# Reshaping a nanobody against a universal stress protein

The target is a universal stress protein from Pseudomonadota: MYKHILIATDGSELSSRGLEHGLRLASATGARATIITVTEPWQSVDAGQVWGGAASLLEEYRTHAEQAATKILDGARERASALGVEHETVYVADAYPGDAILETAEERDADVIVMASHGRRGLNRLLLGSQANTVITHSKIPVLVVR

The starting binder is a nanobody (VHH) of 126 residues: QVQLVETGGGLVQPGGSLRLSCTASGFSISDFELRWVRQAPGKGLEWLSGIYRRIDRSTYADSVKGRFTISRDNAKNTLYLQMNSLQPDDTAVYFCAALNNILVITDGRTSPIEYWGQGTQVTVSS

A model of the two together, with the target as the first chain:
């Protein structure tokens, strides 16, 4: 049924349940997996760091974000290998997660997206995170939301 | 040689409109996510708007949402920013950028491909 599963993770406990579910689905179906993590875009760099200082702050932000993403994806890669799943890991820098997931699904020709909901506000189980809502609303392929 | 060139800046009265253009050479904009960014005098960089390569979505910072519209013309290799209802706080140098920020991470560190224009000045003054 599925040949290529895109799995989103941000390293949180909730997203780790989504990662586990997506990898087990890939294992059970013989699909390969693309595991994606996204760092949110910078919106502004503080005026107090004007001049070459602003450029330096952007580089520090991106380096820190890349290191965090690498750690998350290393853990995911270890889990995928333990489950015998053919996989690749992808980091998308400076993007809104929902949009990056949709963009990468098209770029990689994924046939299903697996992601966690980002939790609850107010009436606990009635809310989806804004990024999950974006993916569900705009995806042209099946989306599996793991709670 | 890769280049992005912004044009269309200038002086405009408050409430006025301008249309900025950003023309690429040396690469096709259809292969990149495109963004507009500005830098006001004595301030840092502020992201304004982005348009994706594959999906049909445009994004806007709250400060410009409803007033600015991003668009692209792949045939002309040009990105646009329509700016309406301009105010003195919109005075800045406006930059376009092209990004390929999907990275396959196999060895720990990679950097996105980024191209930036040199900027065009927009001044909103009564």
């Amino acid at each position: 049924m599925y040949k290529h599963i895109l799995i989103a993770t941000d390293g949180s406990e909730l997203s780790s349940r989504g990662l586990e579910h997506g990898l087990r689905l890939a294992s059970a179906t013989g699909a390969r997996a693309t595991i994606i993590t996204v760092t949110e875009p910078w919106q502004s760099v503080d005026a107090g760091q004007v001049w070459g200082g602003a450029a330096s702050l952007l580089e520090e932000y991106r380096t820190h974000a890349e290191q965090a993403a690498t750690k998350i994806l290393d853990g995911a890669r270890e889990r995928a290998s333990a489950l015998g799943v053919e996989h690749e890991t992808v980091y998308v820098a400076d993007a809104y997660p929902g949009d990056a997931i949709l963009e990468t699904a098209e770029e990689r020709d994924a046939d299903v997206i697996v992601m966690a909901s980002h939790g609850r506000r107010g009436l606990n189980r009635l809310l989806l995170g804004s990024q999950a809502n974006t993916v569900i609303t705009h995806s042209k392929i099946p989306v599996l939301v793991v709670r | 040689q890769v280049q992005l060139v912004e044009t269309g800046g200038g002086l405009v009265q408050p409430g006025g409109s301008l249309r900025l253009s950003c023309t690429a050479s040396g690469f096709s904009i259809s292969d990149f996510e495109l963004r507009w960014v500005r830098q006001a005098p004595g301030k840092g960089l502020e992201w304004l708007s982005g348009i994706y390569r594959r999906i049909d979505r445009s994004t806007y910072a709250d400060s410009v949402k409803g007033r600015f519209t991003i668009s692209r013309d792949n045939a002309k290799n040009t990105l646009y920013l329509q700016m309406n209802s301009l105010q003195p706080d919109d005075t800045a140098v406006y930059f376009c950028a092209a990004l390929n920020n999907i990275l396959v991470i196999t060895d720990g560190r990679t950097s996105p491909i980024e191209y930036w224009g040199q900027g065009t000045q927009v001044t909103v003054s009564s």

Numbering runs sequentially along each chain and follows no antibody scheme. Every structure and every effect on binding described here is a computational prediction, with nothing measured.

The site has three main parts. An acidic target helix carrying D99, E103, E106 and E107 faces the binder's CDR2 loop. A target strand from T89 to A93 pairs with CDR3, which also reaches target R62 and E66, while CDR1 meets target D94 just past the strand. The target loop around W42 rests against binder framework residues V37, L45 and W47.

## Step 1: I55Y and R57S

Both swaps are in CDR2. Binder I55 lies against target D99, L102 and E106, and binder R57 forms a salt bridge with target D99 and a hydrogen bond with H138.

Predicted binding is about the same, so the starting design stays. The tyrosine still covers target D99 and L102, while the serine only grazes D99. New salt bridges from binder R53 and R54 to target E103 and E106 may offset the lost one.

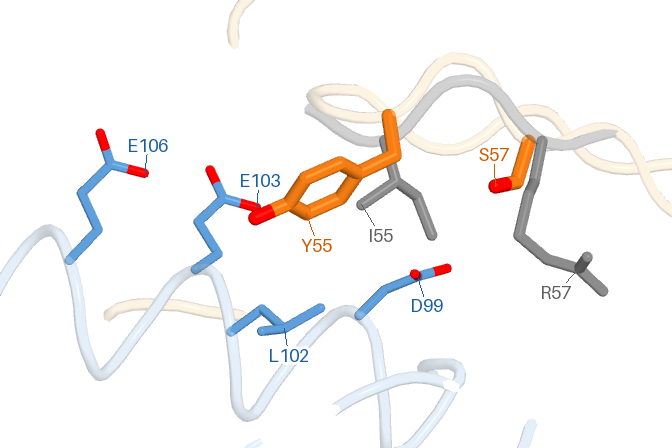
I55Y and R57S beside target D99, L102, E103 and E106, with the old binder laid onto the new pose, old side chains gray, new ones orange and target residues blue. Only one of the repeated predictions is pictured each time, with dashes for its possible hydrogen bonds; a bond that most other predictions lack is treated as absent in the text.

## Step 2: P112A and E114D

In CDR3, P112 has no lasting contact with the target, and E114 forms a salt bridge with target R62.

The pair leaves predicted binding essentially unchanged and is not kept. The alanine also stays clear of the target, and the aspartate still reaches R62, suggesting that either acid can serve here. Binder R109 loses its bridge to target E66 at no apparent net cost.

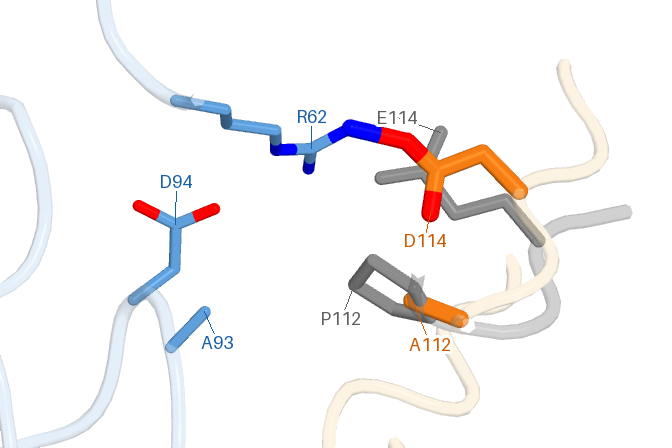
E114D and P112A, with target R62, A93 and D94.

## Step 3: R54K and N101E

Binder R54, in CDR2, touches target E103 and E106 and pairs with E107. Binder N101, in CDR3, hydrogen-bonds to the backbone of target A93 through both its backbone and its side chain.

No real change in binding is predicted, and neither swap is carried forward. The lysine stays against target E103 and E107 without the salt bridge. The glutamate trades the A93 bonds for contact with target V92, and binder L103 lets go of target Y91. Added framework contacts with target A54, A55 and L57 may compensate.

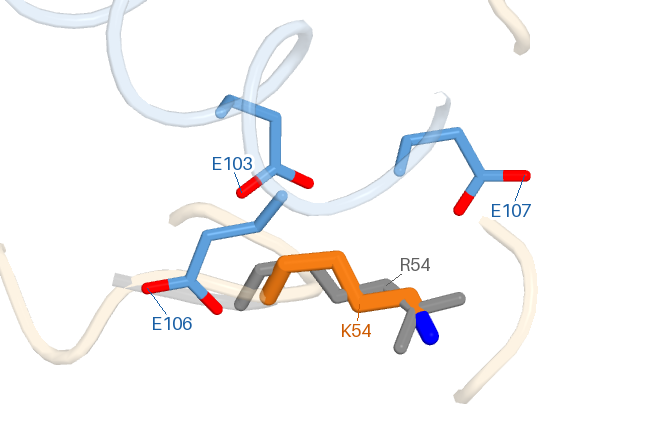
R54K beside target E103, E106 and E107.

## Step 4: R35D and L103I

Binder R35, in CDR1, hydrogen-bonds to the backbone of target D94. Binder L103, in CDR3, rests on target Y91 and pairs with its backbone.

Predicted binding holds roughly level, so the starting design remains the best so far. Isoleucine keeps both Y91 interactions, as a similar hydrophobic residue might. The aspartate makes no steady contact, the pose shifts, and binder L45 and W47 lose their backbone bonds to the target's W42 loop. The contacts do not explain why this costs so little.

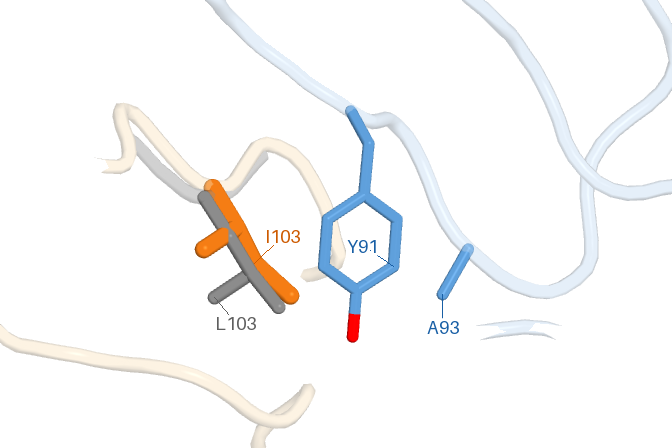
L103I beside target Y91 and A93.

## Step 5: N101R and E114A

These CDR3 swaps replace the asparagine that bonds to target A93 and the glutamate that pairs with target R62.

Together they are predicted to impair binding, and they are dropped. The complex cannot be placed reliably, so there are no new contacts to read. Removing an acid and adding a base could make the loop less welcome near target R62, but either swap might be responsible.

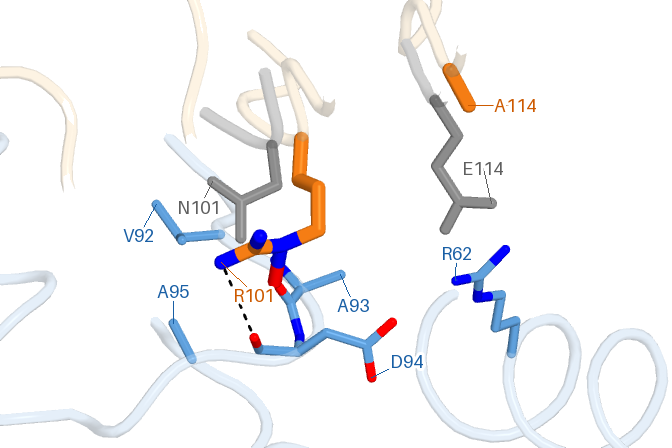
N101R and E114A, with target R62 and V92 to A95.

## Step 6: R54G and P112E

Binder R54 lies along the acidic helix and bridges to target E107, whereas binder P112 has no regular partner.

The prediction is impaired binding, with no trustworthy pose, and the pair is discarded. Lysine at 54 and alanine at 112 are tolerated in earlier steps. Glycine may remove useful positive charge and loosen CDR2, or the new glutamate may disturb CDR3.

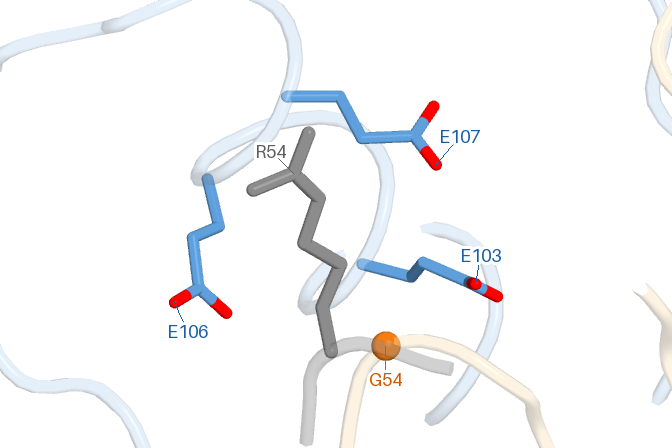
R54G beside target E103, E106 and E107.

## Step 7: I102L and T106G

In CDR3, I102 touches target V92, and T106 makes no sustained contact.

This pair is predicted to improve binding and becomes the best design so far. Binder L102 now spans target V90, V92 and T104, while G106 has no steady partner. Leucine branches farther from the backbone than isoleucine, which may help it fill this largely nonpolar patch. The glycine could also contribute by letting the loop relax.

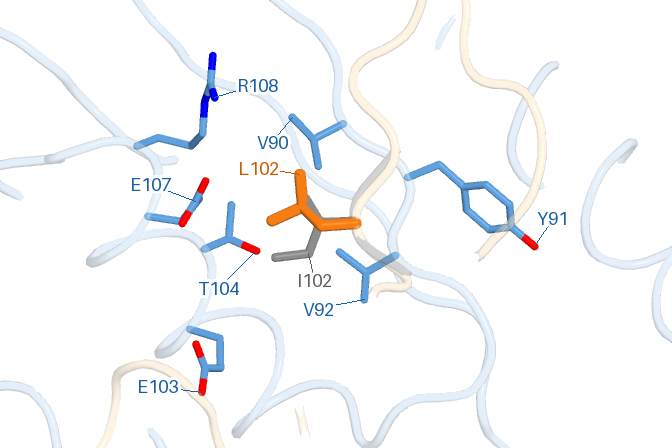
I102L among target residues including V90, V92 and T104.

## Step 8: R35G and Y52K

Binder R35 now holds target D94 by a hydrogen bond and a salt bridge. Binder Y52, in CDR2, lies against target D99 and E103 and hydrogen-bonds to D99.

The swaps are predicted to impair binding severely and are not kept. No dependable pose emerges. Since R35 is replaced without penalty in step 4, suspicion falls more on losing the tyrosine: a positive charge may be no substitute for its ring and hydroxyl, even beside acids. Glycine at 35 could also weaken the fold.

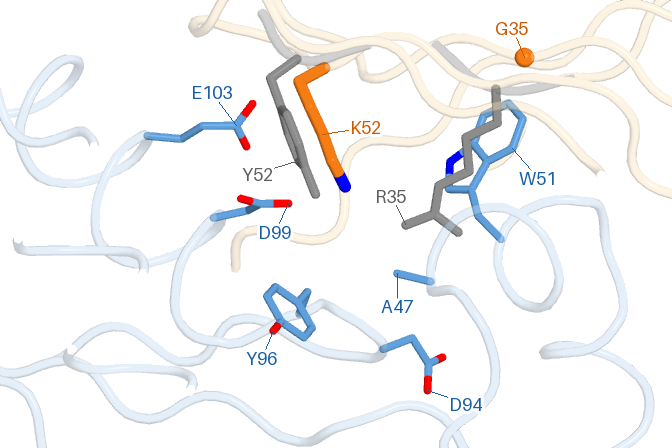
Y52K and R35G, with target residues including D94, Y96, D99 and E103.

## Step 9: L99F and L102V

Within CDR3, L99 only brushes target D94, while L102 covers target V90, V92 and T104.

Binding is predicted to be impaired, so both leucines stay. The phenylalanine makes only glancing contact with target R62, and the valine retains just V92. That fits the idea that position 102 benefits from leucine's reach, although the phenylalanine may share the blame.

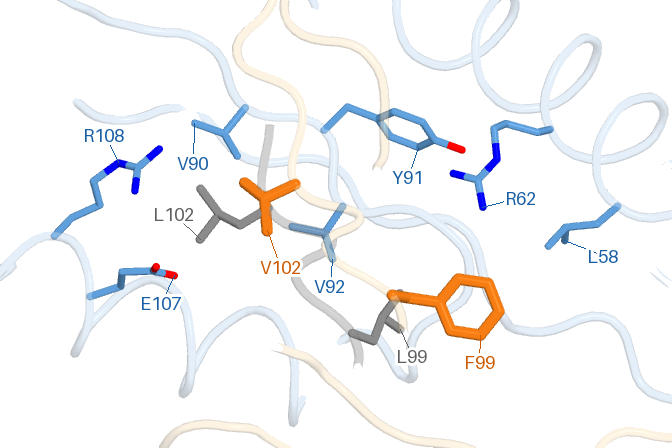
L102V and L99F, with target residues including R62, V90 and V92.

## Step 10: E33Y and G108T

Neither binder E33, in CDR1, nor G108, in CDR3, is in steady contact with the target.

Swapping them is predicted to improve binding, and both changes join the best design so far. Binder Y33 just grazes target D94, and T108 remains unengaged. Elsewhere, binder Y52 gains contact with target A95 and a hydrogen bond to the backbone of Y96, though binder R35 and I55 give up hydrogen bonds. Removing a negative charge near target D94 is a plausible benefit, but the direct contacts explain little.

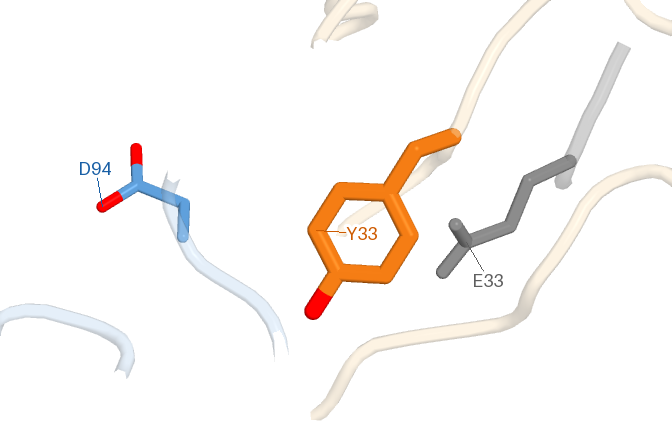
E33Y beside target D94.

## Step 11: L99Y and E114D

Binder L99 now rests against target D94, and binder E114 still pairs with target R62.

Improved binding is predicted, and both CDR3 swaps are carried forward. The tyrosine covers target A93 as well as D94, and the aspartate keeps the R62 bridge. Binder Y33 also settles onto target D94 and hydrogen-bonds to its backbone. Because E114D is part of a neutral pair in step 2, the tyrosine is the likelier contributor. Phenylalanine does not make these contacts in step 9, so the hydroxyl or the changed neighbors may matter.

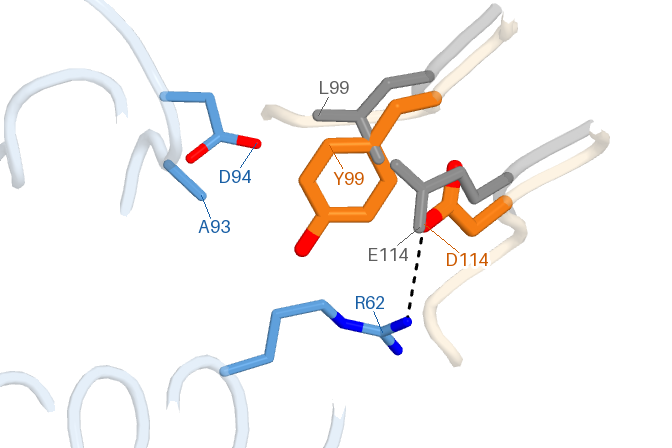
L99Y and E114D, with target R62, A93 and D94.

## Step 12: R57E and L103T

Binder R57 bridges to target D99 and bonds with H138, while binder L103 lies on target Y91 and pairs with its backbone.

The pair is predicted to impair binding greatly and is set aside. In a shifted pose, the glutamate keeps a bond to H138 but loses D99, and the threonine merely skims the target strand. Serine at 57 is tolerated in step 1, so repulsion from D99 is more plausible than a strict need for arginine. The small, polar threonine probably also suits Y91 poorly.

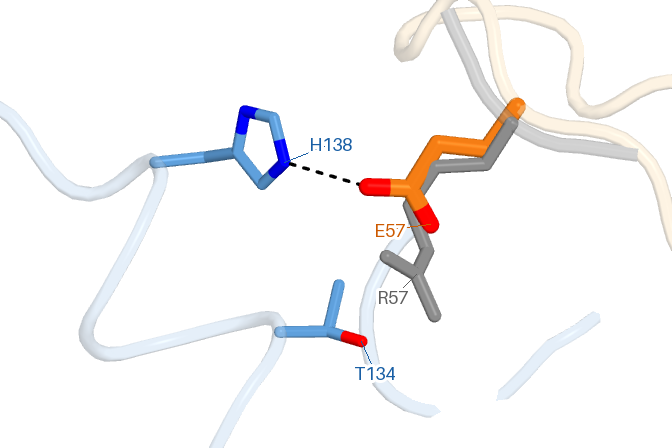
R57E near target T134 and H138, with the old binder laid onto the new pose.

## Step 13: R53T and R109K

Binder R53, in CDR2, forms salt bridges with target E103 and E107. Binder R109, in CDR3, pairs with target E66 and hydrogen-bonds to T70.

A large impairment of binding is predicted, so both arginines stay. The threonine hydrogen-bonds to E103 but cannot form salt bridges, while the lysine keeps E66 and loses T70. Binder Y33 also leaves target D94. The lost charge at 53 is the likelier cause, since the E66 bridge disappears in earlier steps without evident harm.

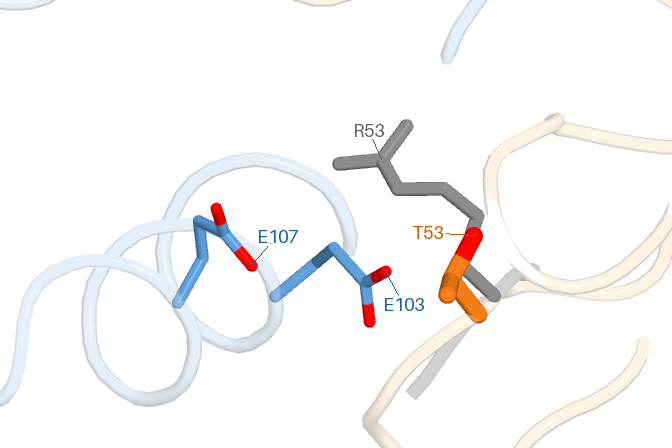
R53T beside target E103 and E107.

## Step 14: G106V and D114S

In CDR3, G106 lightly touches target R77 and T89, and D114 supplies the bridge to target R62.

These swaps are predicted to impair binding sharply and are dropped. The pose moves and the valine gains a backbone bond to target T89, but the serine has no steady partner. Binder Y33 and Y99 lose contact with target D94 and A93, respectively. Losing the acid may unmoor CDR3, though valine could also restrict the loop's shape.

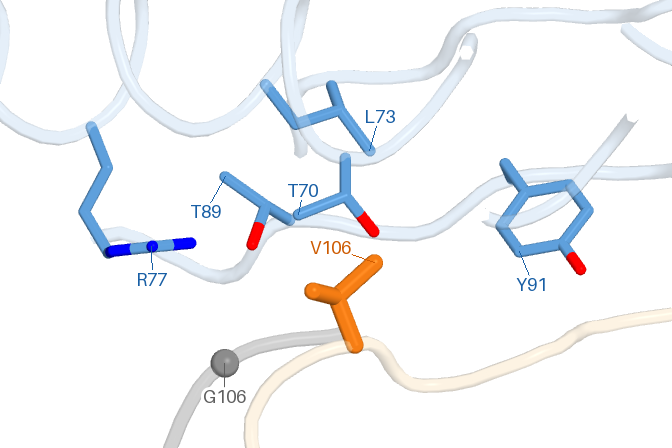
G106V, with target T70, L73, R77, T89 and Y91.

## Step 15: N101I and L103S

Both CDR3 residues pair with the target strand: binder N101 with A93, and binder L103 with Y91.

Predicted binding is heavily impaired, and the best design so far stands. The isoleucine lies on target V90 and V92, the serine bonds to target E88, and binder L102 takes over the backbone pairing with Y91. The loop appears to slide along the strand, which may explain why binder Y33 and Y52 also lose their hydrogen bonds to target D94 and D99.

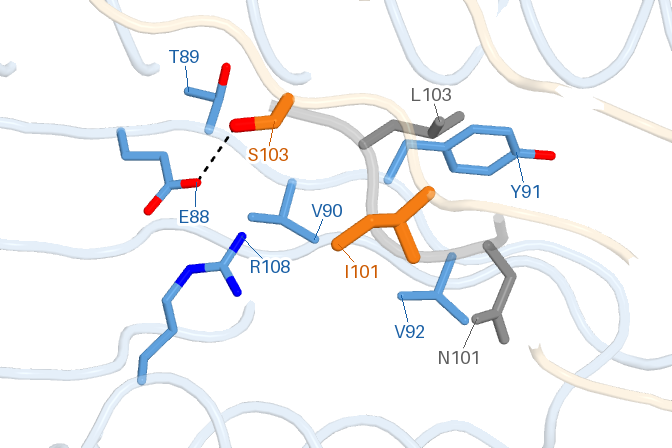
N101I and L103S along target E88 to V92, with the old binder laid onto the new pose.

## Step 16: R35L and Y52W

Binder R35 pairs with target D94. Binder Y52 sits among target A95, D99 and E103, hydrogen-bonding to D99 and the backbone of Y96.

The combination is predicted to impair binding and is not kept. The leucine has no lasting contact. The tryptophan keeps the packing and adds target A100, but makes neither hydrogen bond. As in step 8, the tyrosine's hydroxyl looks valuable, although the lost D94 bridge may also count.

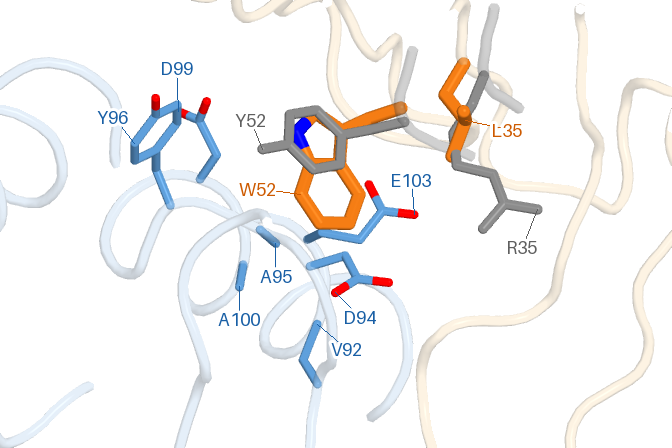
Y52W and R35L, with target residues including D94, Y96, D99 and A100.

## Step 17: N101I and D114Q

Binder N101 bonds to the backbone of target A93, and binder D114 pairs with target R62.

Replacing both is predicted to impair binding badly, and neither swap is retained. The pose shifts, with the isoleucine again on target V90 and V92 instead of A93. The glutamine hydrogen-bonds to R62 but offers no opposite charge. A hydrophobic residue at 101 may pull the loop out of place, and the missing acid may add to the loss.

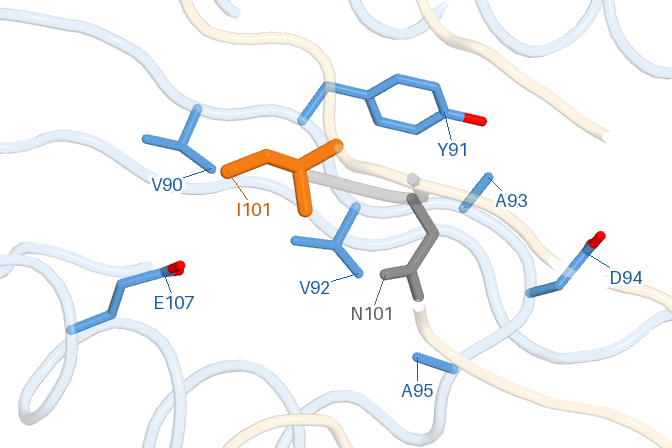
N101I beside target V90 to A95 and E107.

## The resulting design

The best design overall comes from step 11: QVQLVETGGGLVQPGGSLRLSCTASGFSISDFYLRWVRQAPGKGLEWLSGIYRRIDRSTYADSVKGRFTISRDNAKNTLYLQMNSLQPDDTAVYFCAAYNNLLVIGDTRTSPIDYWGQGTQVTVSS

It carries E33Y, L99Y, I102L, T106G, G108T and E114D. Together these are predicted to improve binding greatly over the start, and the interface is modelled with confidence.

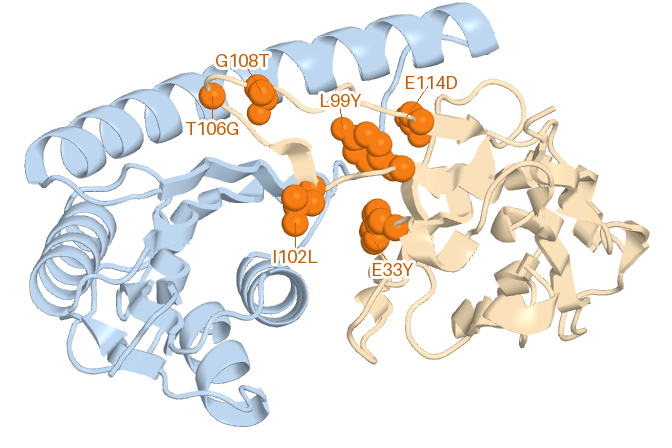
The whole final complex, with the target pale blue, the binder pale orange and the side chains that differ from the start as orange spheres.

## What this target wants from a binder

Every step changes two residues, so preferences at single positions remain inferences. Along the target strand, the predictions favor a CDR3 that keeps its backbone pairing through binder N101, L103 and I105. They favor leucine at 102 to cover target V90 and V92, and leucine or isoleucine at 103 against Y91. Binder position 114 does best with an acid facing target R62, and tyrosines at binder 33 and 99 suit the surface around target D94.

Against the acidic helix, the predictions favor binder Y52 for its ring and hydroxyl, arginine at 53 and a positive residue at 54. Binder V37, L45 and W47 provide hydrophobic cover for target W42, though no swap tests them.

The predictions disfavor designs that remove the acid at binder 114, put an acid at 57, strip the charge from 53 or 54, or replace Y52. They also disfavor those with isoleucine or arginine at 101, or a small polar side chain at 103.